# Mutational analysis of a nanobody designed against an ABM domain protein

The target is an ABM domain-containing protein from *Sphaeroforma arctica* JP610.

Target sequence: MSSKQLITILPYYKVKNNGADDMRKVMNDGVEIVHANEPGCLFFSFIVNGNEVFVREGYASADAVKKHMVNCGALAVKFLESADLVKCEMHGPKKELDQLGETLQVFNPAYWYEEGLVHLQ

Starting nanobody, numbered sequentially along the chain: QVQLVESGGGSVQAGGSLRLSCAASGRTDSIELMAWFRQAPGKERENVAVITVEDDHRYYAESVKGRFTISRDNAKNTVYLQMNSLKPEDTAVYYCAAIGDDPDDSDTGVWIDYWGQGTQVTVSS

Co-folded model of the target and the binder:
């Protein structure tokens, strides 16, 4: 890459009572899909504190995000039967986030745009 | 390559009910999600409900939870939105959407969305 960029998606969940085993299964399925199919996904992990969970996920481009939605969009909706979506944030350069258009619109995301210079290795 | 036709909109008094239908035709075998969106005057379009085609998992916006129910008839490729306890703030054009992978793109997944023309729902106080 001639220049580096990062889009992050941060869905925040609260796990429902008796949803923990189902949530863990869906999380493992998601990581396996991403590992096998998404070279544009730079990191993808579930971060847990009790019954609160968020996904820390990063992508090299808007196209990588769109690929992720093809692979995991339905799985993400299935996950919402085990956990309540508290909010969904998308962070990144305005140029890349604008290319996403309606890609994550089923999750009503909030967009946070990078301002100024960034440091990415 | 997917056509969506909404029906069931209309006018109703607050507290009333309406049931919207959306029939999908064409190349529907790659559709993974069906959803209802709405756009009130002067506002951005927002998702109100989504259902997975394979196994009927459902998600609802907070503003409609407990009042709206999304469901599907798999044999007819039709999605429904049962809207109960309607409020004036539910007044909007309601759009059906079908979302999934483009089966014609052999090299990369393409997340494609198809939209109906919309149906007006008006809730008077």

All structures, and all judgements of whether a mutation strengthens, weakens or maintains binding, are computed rather than measured.

## 1. E32→Y, T52→V and D113→S

In the starting nanobody, the initial reference, E32 of CDR1 grazes target V70 and A74, T52 of CDR2 rests on target A74 and V77, and D113 of CDR3 lies near the similarly charged target E102. Replacing them with Y, V and S, respectively, has a strongly negative predicted effect. No reliable complex emerges, and the loss cannot be assigned to one mutation.

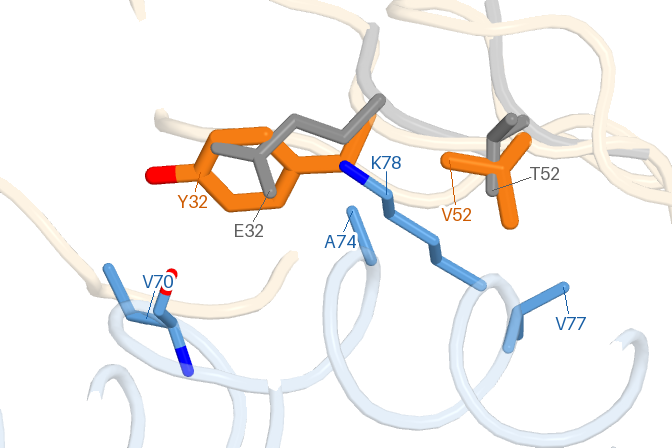
T52→V and E32→Y, overlaid on the reference pose near target V70, A74, V77 and K78, with old side chains gray, new ones orange and target residues blue. Dashes in these pictures mark polar contacts in a single prediction; some don't hold up in repeat predictions, and the text doesn't count them.

## 2. Y59→M

Y59, in CDR2, lies against target L80 and L85. With methionine here, the nanobody is predicted to bind worse. M59 keeps target L80 but trades L85 for V106 and F107, while binder V50 also reaches V106. A flexible chain may support this hydrophobic patch less well than a rigid ring, despite the new contacts.

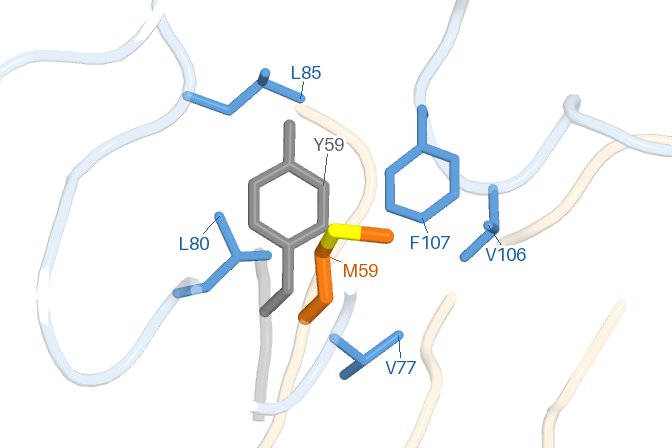
Y59→M with target V77, L80, L85, V106 and F107.

## 3. D101→T

D101, in CDR3, contacts target V70. Substituting threonine leaves predicted binding essentially unchanged, and the reference is retained. T101 makes the same contact, suggesting that it does not depend on a negative charge.

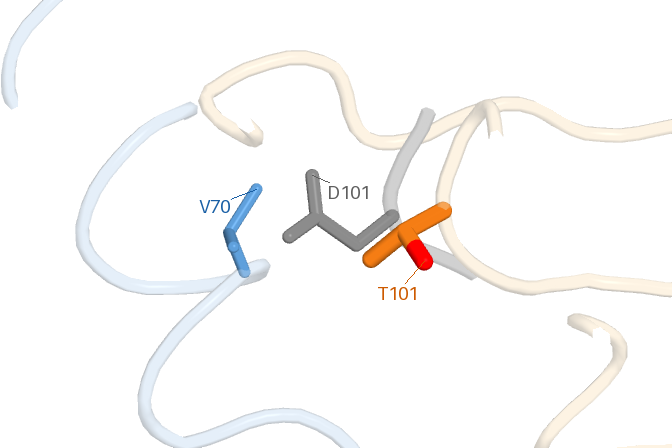
D101→T beside target V70.

## 4. L33→V

The CDR1 residue L33 nestles against A74 and V77 on a target helix. The predicted effect of shortening it to valine is negative. The variant's pose is uncertain, but leucine's extra reach plausibly matters for covering these small nonpolar side chains.

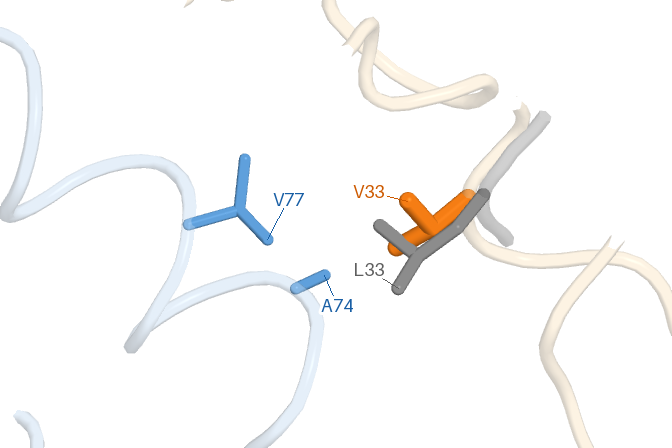
L33→V with target A74 and V77.

## 5. T108→D, G109→P and W111→D

These mutations all fall in CDR3. T108 brushes target K67, and G109 brushes K67 and V70. W111 lies against target M69, V70 and T103, and hydrogen-bonds to the T103 backbone.

The variant is predicted to bind far better and becomes the reference. D108 and P109 make no lasting target contact, and D111 only skims target K66. Elsewhere, binder L33 gains contact with target G73, binder V50 with target V106, and binder I99 with target M69. Removing the bulky indole may let the nanobody settle differently, while proline may stiffen the loop and the aspartates may suit the nearby lysines. None of these contributions is isolated.

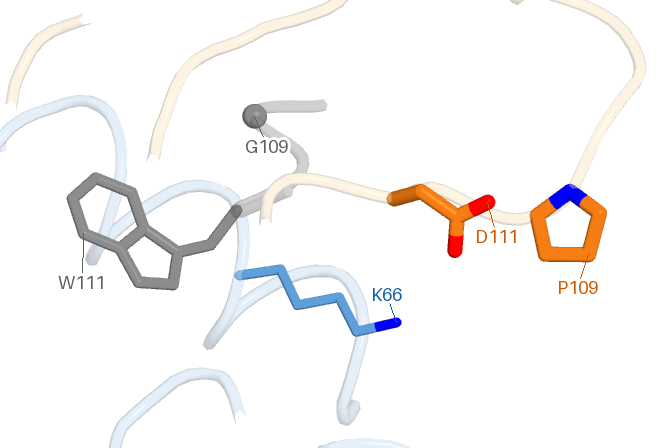
W111→D and G109→P near target K66, with the earlier binder overlaid on the variant's pose.

## 6. I99→W

I99, at the base of CDR3, now touches target M69. Tryptophan here has a positive predicted effect and is carried forward. W99 keeps that contact, reaches target V106 and hydrogen-bonds to the backbone of target T103. Its indole probably helps by combining a broad nonpolar face with a hydrogen-bond donor.

The framework contacts also adjust. Binder N47 gains a hydrogen bond to the target V106 backbone and binder W115 gains one to target E102, although binder F37 loses contact with V106.

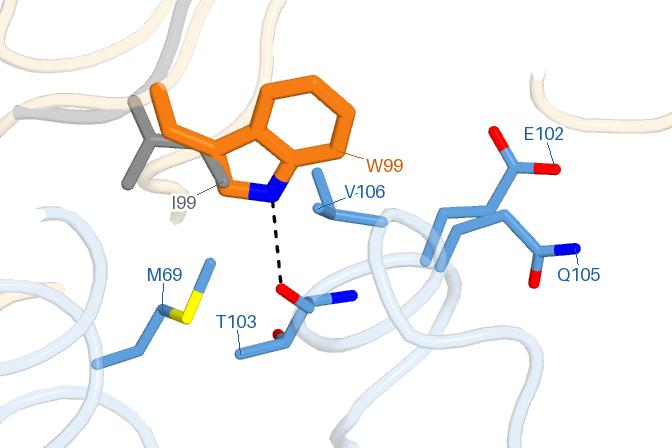
I99→W among target M69, E102, T103, Q105 and V106.

## 7. V110→I

V110, in CDR3, hydrogen-bonds through its backbone to target K66. The isoleucine variant is predicted to bind about as well, so valine stays. The bond persists, as expected of an interaction that does not use the side chain.

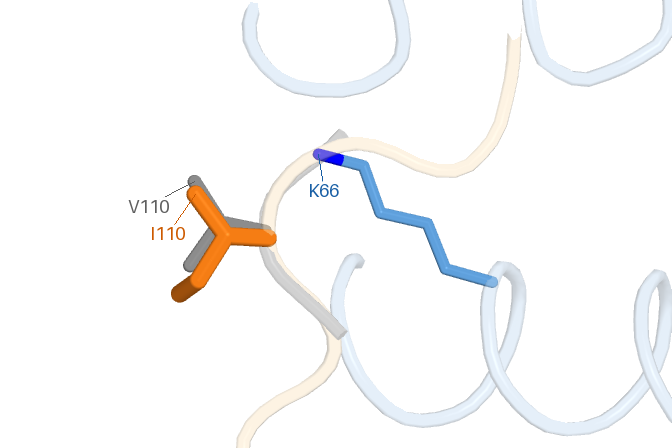
V110→I beside target K66.

## 8. T52→W, D107→Q and I112→W

Binder T52 sits on target A74 and V77. In CDR3, D107 has no stable partner on the target, whereas I112 lies against K66, M69, V70 and T103. With two tryptophans and a glutamine introduced, the nanobody is predicted to bind far worse. It cannot be placed reliably on the target. Either indole could crowd an already occupied site, though the three mutations cannot be separated.

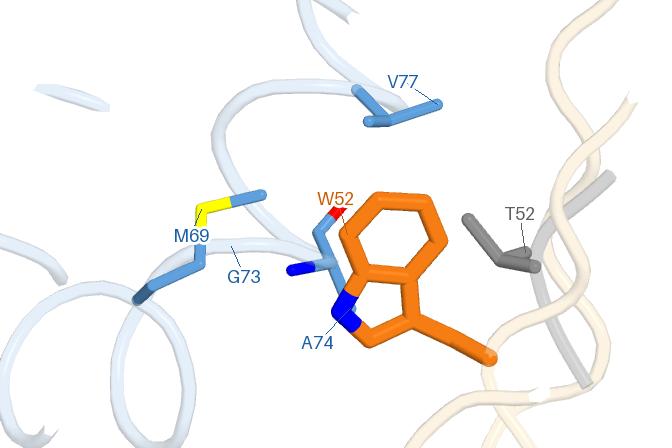
T52→W with target M69, G73, A74 and V77.

## 9. Y59→F, W99→D and D111→N

Binder Y59 contacts target L80, and binder D111 lightly touches target K66. Binder W99 spans target M69 and V106 and bonds to the T103 backbone. The predicted effect of the three mutations is strongly negative, and no dependable pose remains. W99→D is the likeliest cause, since it puts a short, charged group where the indole alone proved favorable. The other two may also contribute.

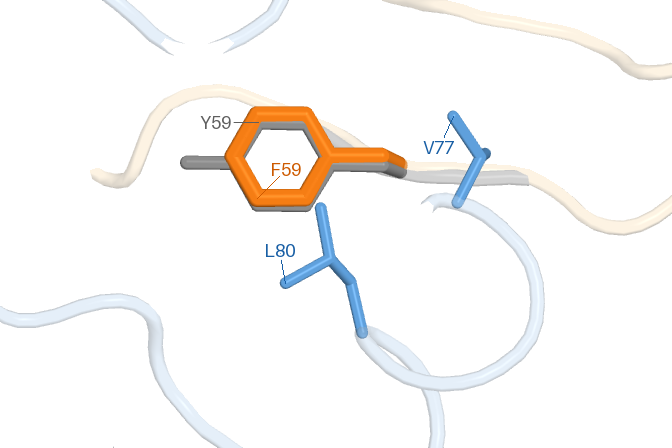
Y59→F, overlaid on the reference pose, with target V77 and L80.

## 10. E32→F

Binder E32 makes only glancing contact with target V70 and A74. With phenylalanine in its place, the nanobody is predicted to bind better, and this variant becomes the reference. F32 settles onto target M69 and V70, where a nonpolar ring is a more natural partner than a carboxylate. This apparently outweighs the loss of a hydrogen bond between the binder R58 backbone and target E81.

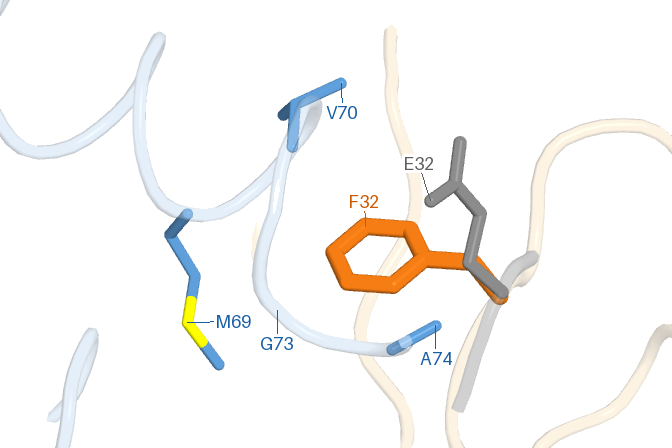
E32→F with target M69, V70, G73 and A74.

## 11. T52→F, D101→E and D113→S

In the reference, binder T52 meets target A74 and V77, binder D101 meets target V70, and binder D113 presses against target E102 despite their shared charge. The triple variant is predicted to bind much worse and yields no trustworthy complex. A ring at position 52 may fit poorly against the helix, but the longer acid at 101 or the serine at 113 could also be responsible.

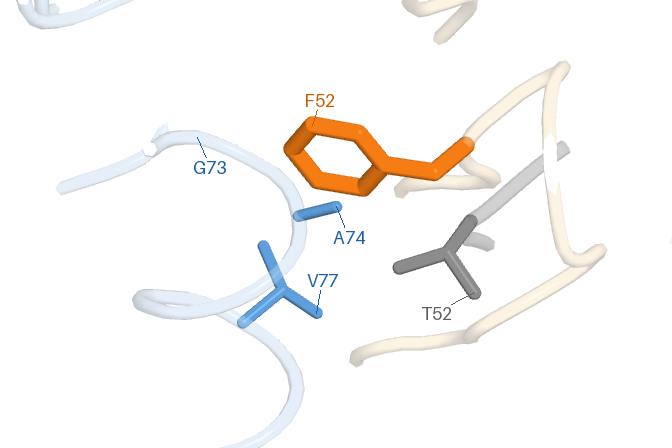
T52→F with target G73, A74 and V77.

## 12. F32→L, Y59→Q and D113→Y

Binder F32 covers target M69 and V70, binder Y59 rests on target L80, and binder D113 adjoins target E102. Together, these mutations have a large negative predicted effect.

The nanobody shifts position. L32 now meets target A74, Q59 hydrogen-bonds to the target L85 backbone, and Y113 contacts target E102 and T103 and bonds to the V106 backbone. Binder N47 switches its hydrogen bond from target V106 to N108. Binder T52 leaves target A74, and binder W99 gains target G73 but loses its bond to T103. The new interactions seem to compensate poorly for the original aromatic packing and the anchoring of W99.

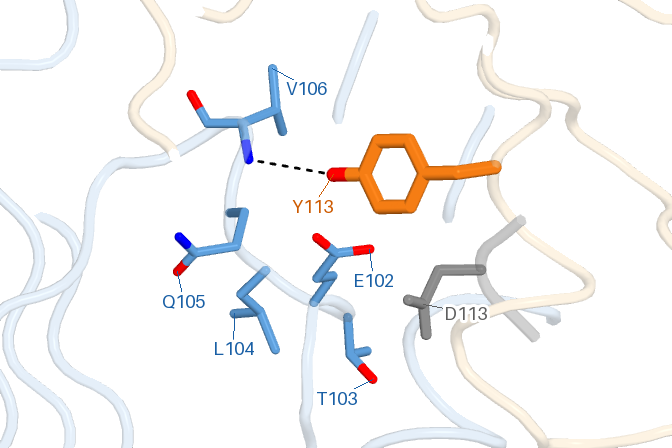
D113→Y with target E102, T103, L104, Q105 and V106.

## 13. T52→Y, I112→V and D113→A

Binder T52 contacts target A74 and V77, binder I112 contacts target M69, V70 and T103, and binder D113 abuts target E102. This combination is predicted to bind far worse, with no well-defined pose. Valine may underfill the site at 112. Every replacement of T52, even by the similarly sized valine, has accompanied a large predicted loss, so bulk is not a sufficient explanation, and none was tested alone.

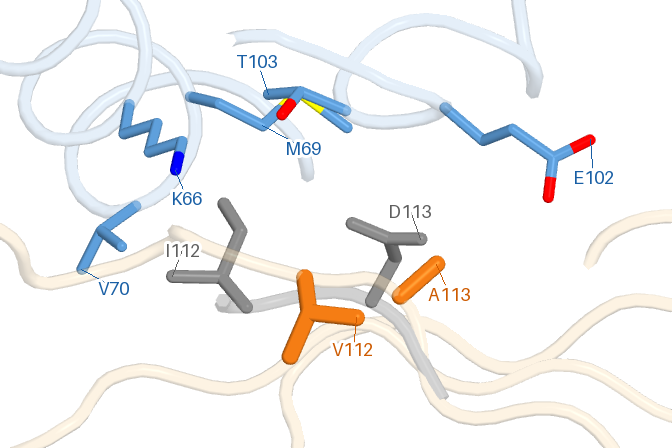
I112→V and D113→A, overlaid on the reference pose, with target K66, M69, V70, E102 and T103.

## 14. D113→K

Binder D113 touches the likewise acidic target E102, and lysine reverses its charge. The predicted effect is negative. K113 still contacts E102 but forms no salt bridge, while the one that the reference makes between binder D111 and target K66 disappears. The mutation may therefore unsettle CDR3 without gaining a useful charge pair.

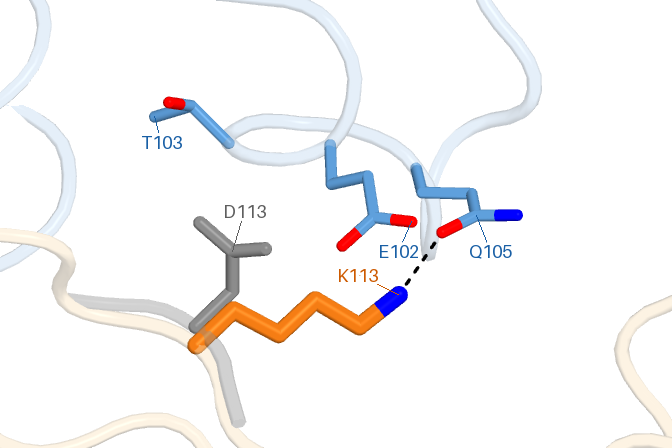
D113→K with target E102, T103 and Q105.

## 15. V110→I

This CDR3 mutation recurs with F32 now present, and binder V110 still bonds through its backbone to target K66. The predicted effect is again neutral, and the reference stands. I110 preserves the bond, so its extra carbon appears to add little.

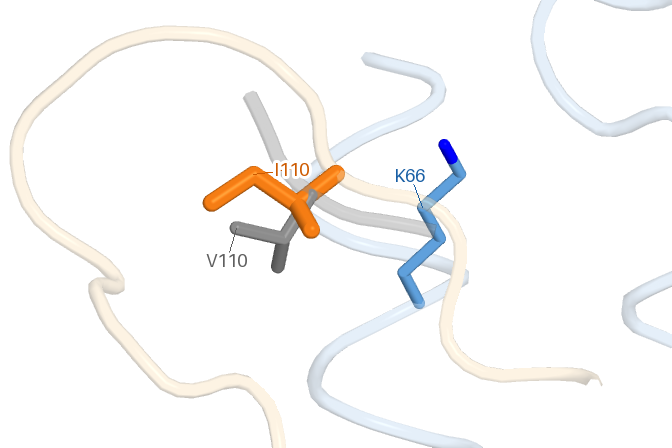
V110→I next to target K66.

## The best design and the target's preferences

The best design, variant 10, carries E32→F, I99→W, T108→D, G109→P and W111→D. It is predicted to bind far better than the starting nanobody, with a confidently modelled interface.

Final sequence: QVQLVESGGGSVQAGGSLRLSCAASGRTDSIFLMAWFRQAPGKERENVAVITVEDDHRYYAESVKGRFTISRDNAKNTVYLQMNSLKPEDTAVYYCAAWGDDPDDSDDPVDIDYWGQGTQVTVSS

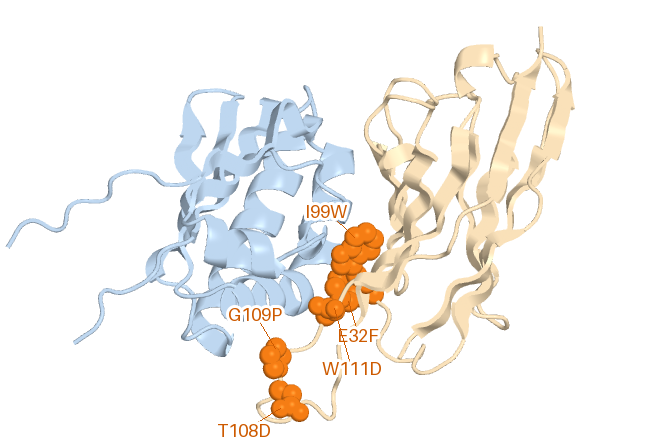
The complete final complex, with the target pale blue, the binder pale orange and side chains differing from the start as orange spheres.

The predictions favor nonpolar coverage of the target's helical surface. Binder F32, W99 and I112 gather around target M69 and V70, with aromatic rings at 32 and 99 each supported by a single mutation. The indole of W99 also links target V106 and the T103 backbone. Further along, binder L33, V50 and T52 cover target V77, and binder Y59 covers L80. Leucine is preferred to valine at 33, and tyrosine to methionine at 59.

Polar contacts complete the modelled interface. Binder D111, introduced together with D108 and P109, pairs with target K66. Binder R45 and W115 engage target E102, binder H57 bonds to target E81, and binder N47 bonds to the target V106 backbone. Threonine at binder position 101 and isoleucine at 110 are tolerated.

The predictions discourage shortening L33 or reversing the charge of D113, despite its acidic neighbor. They also counsel caution in replacing T52 or I112 and in placing an acid at 99, although that evidence comes only from combined mutations.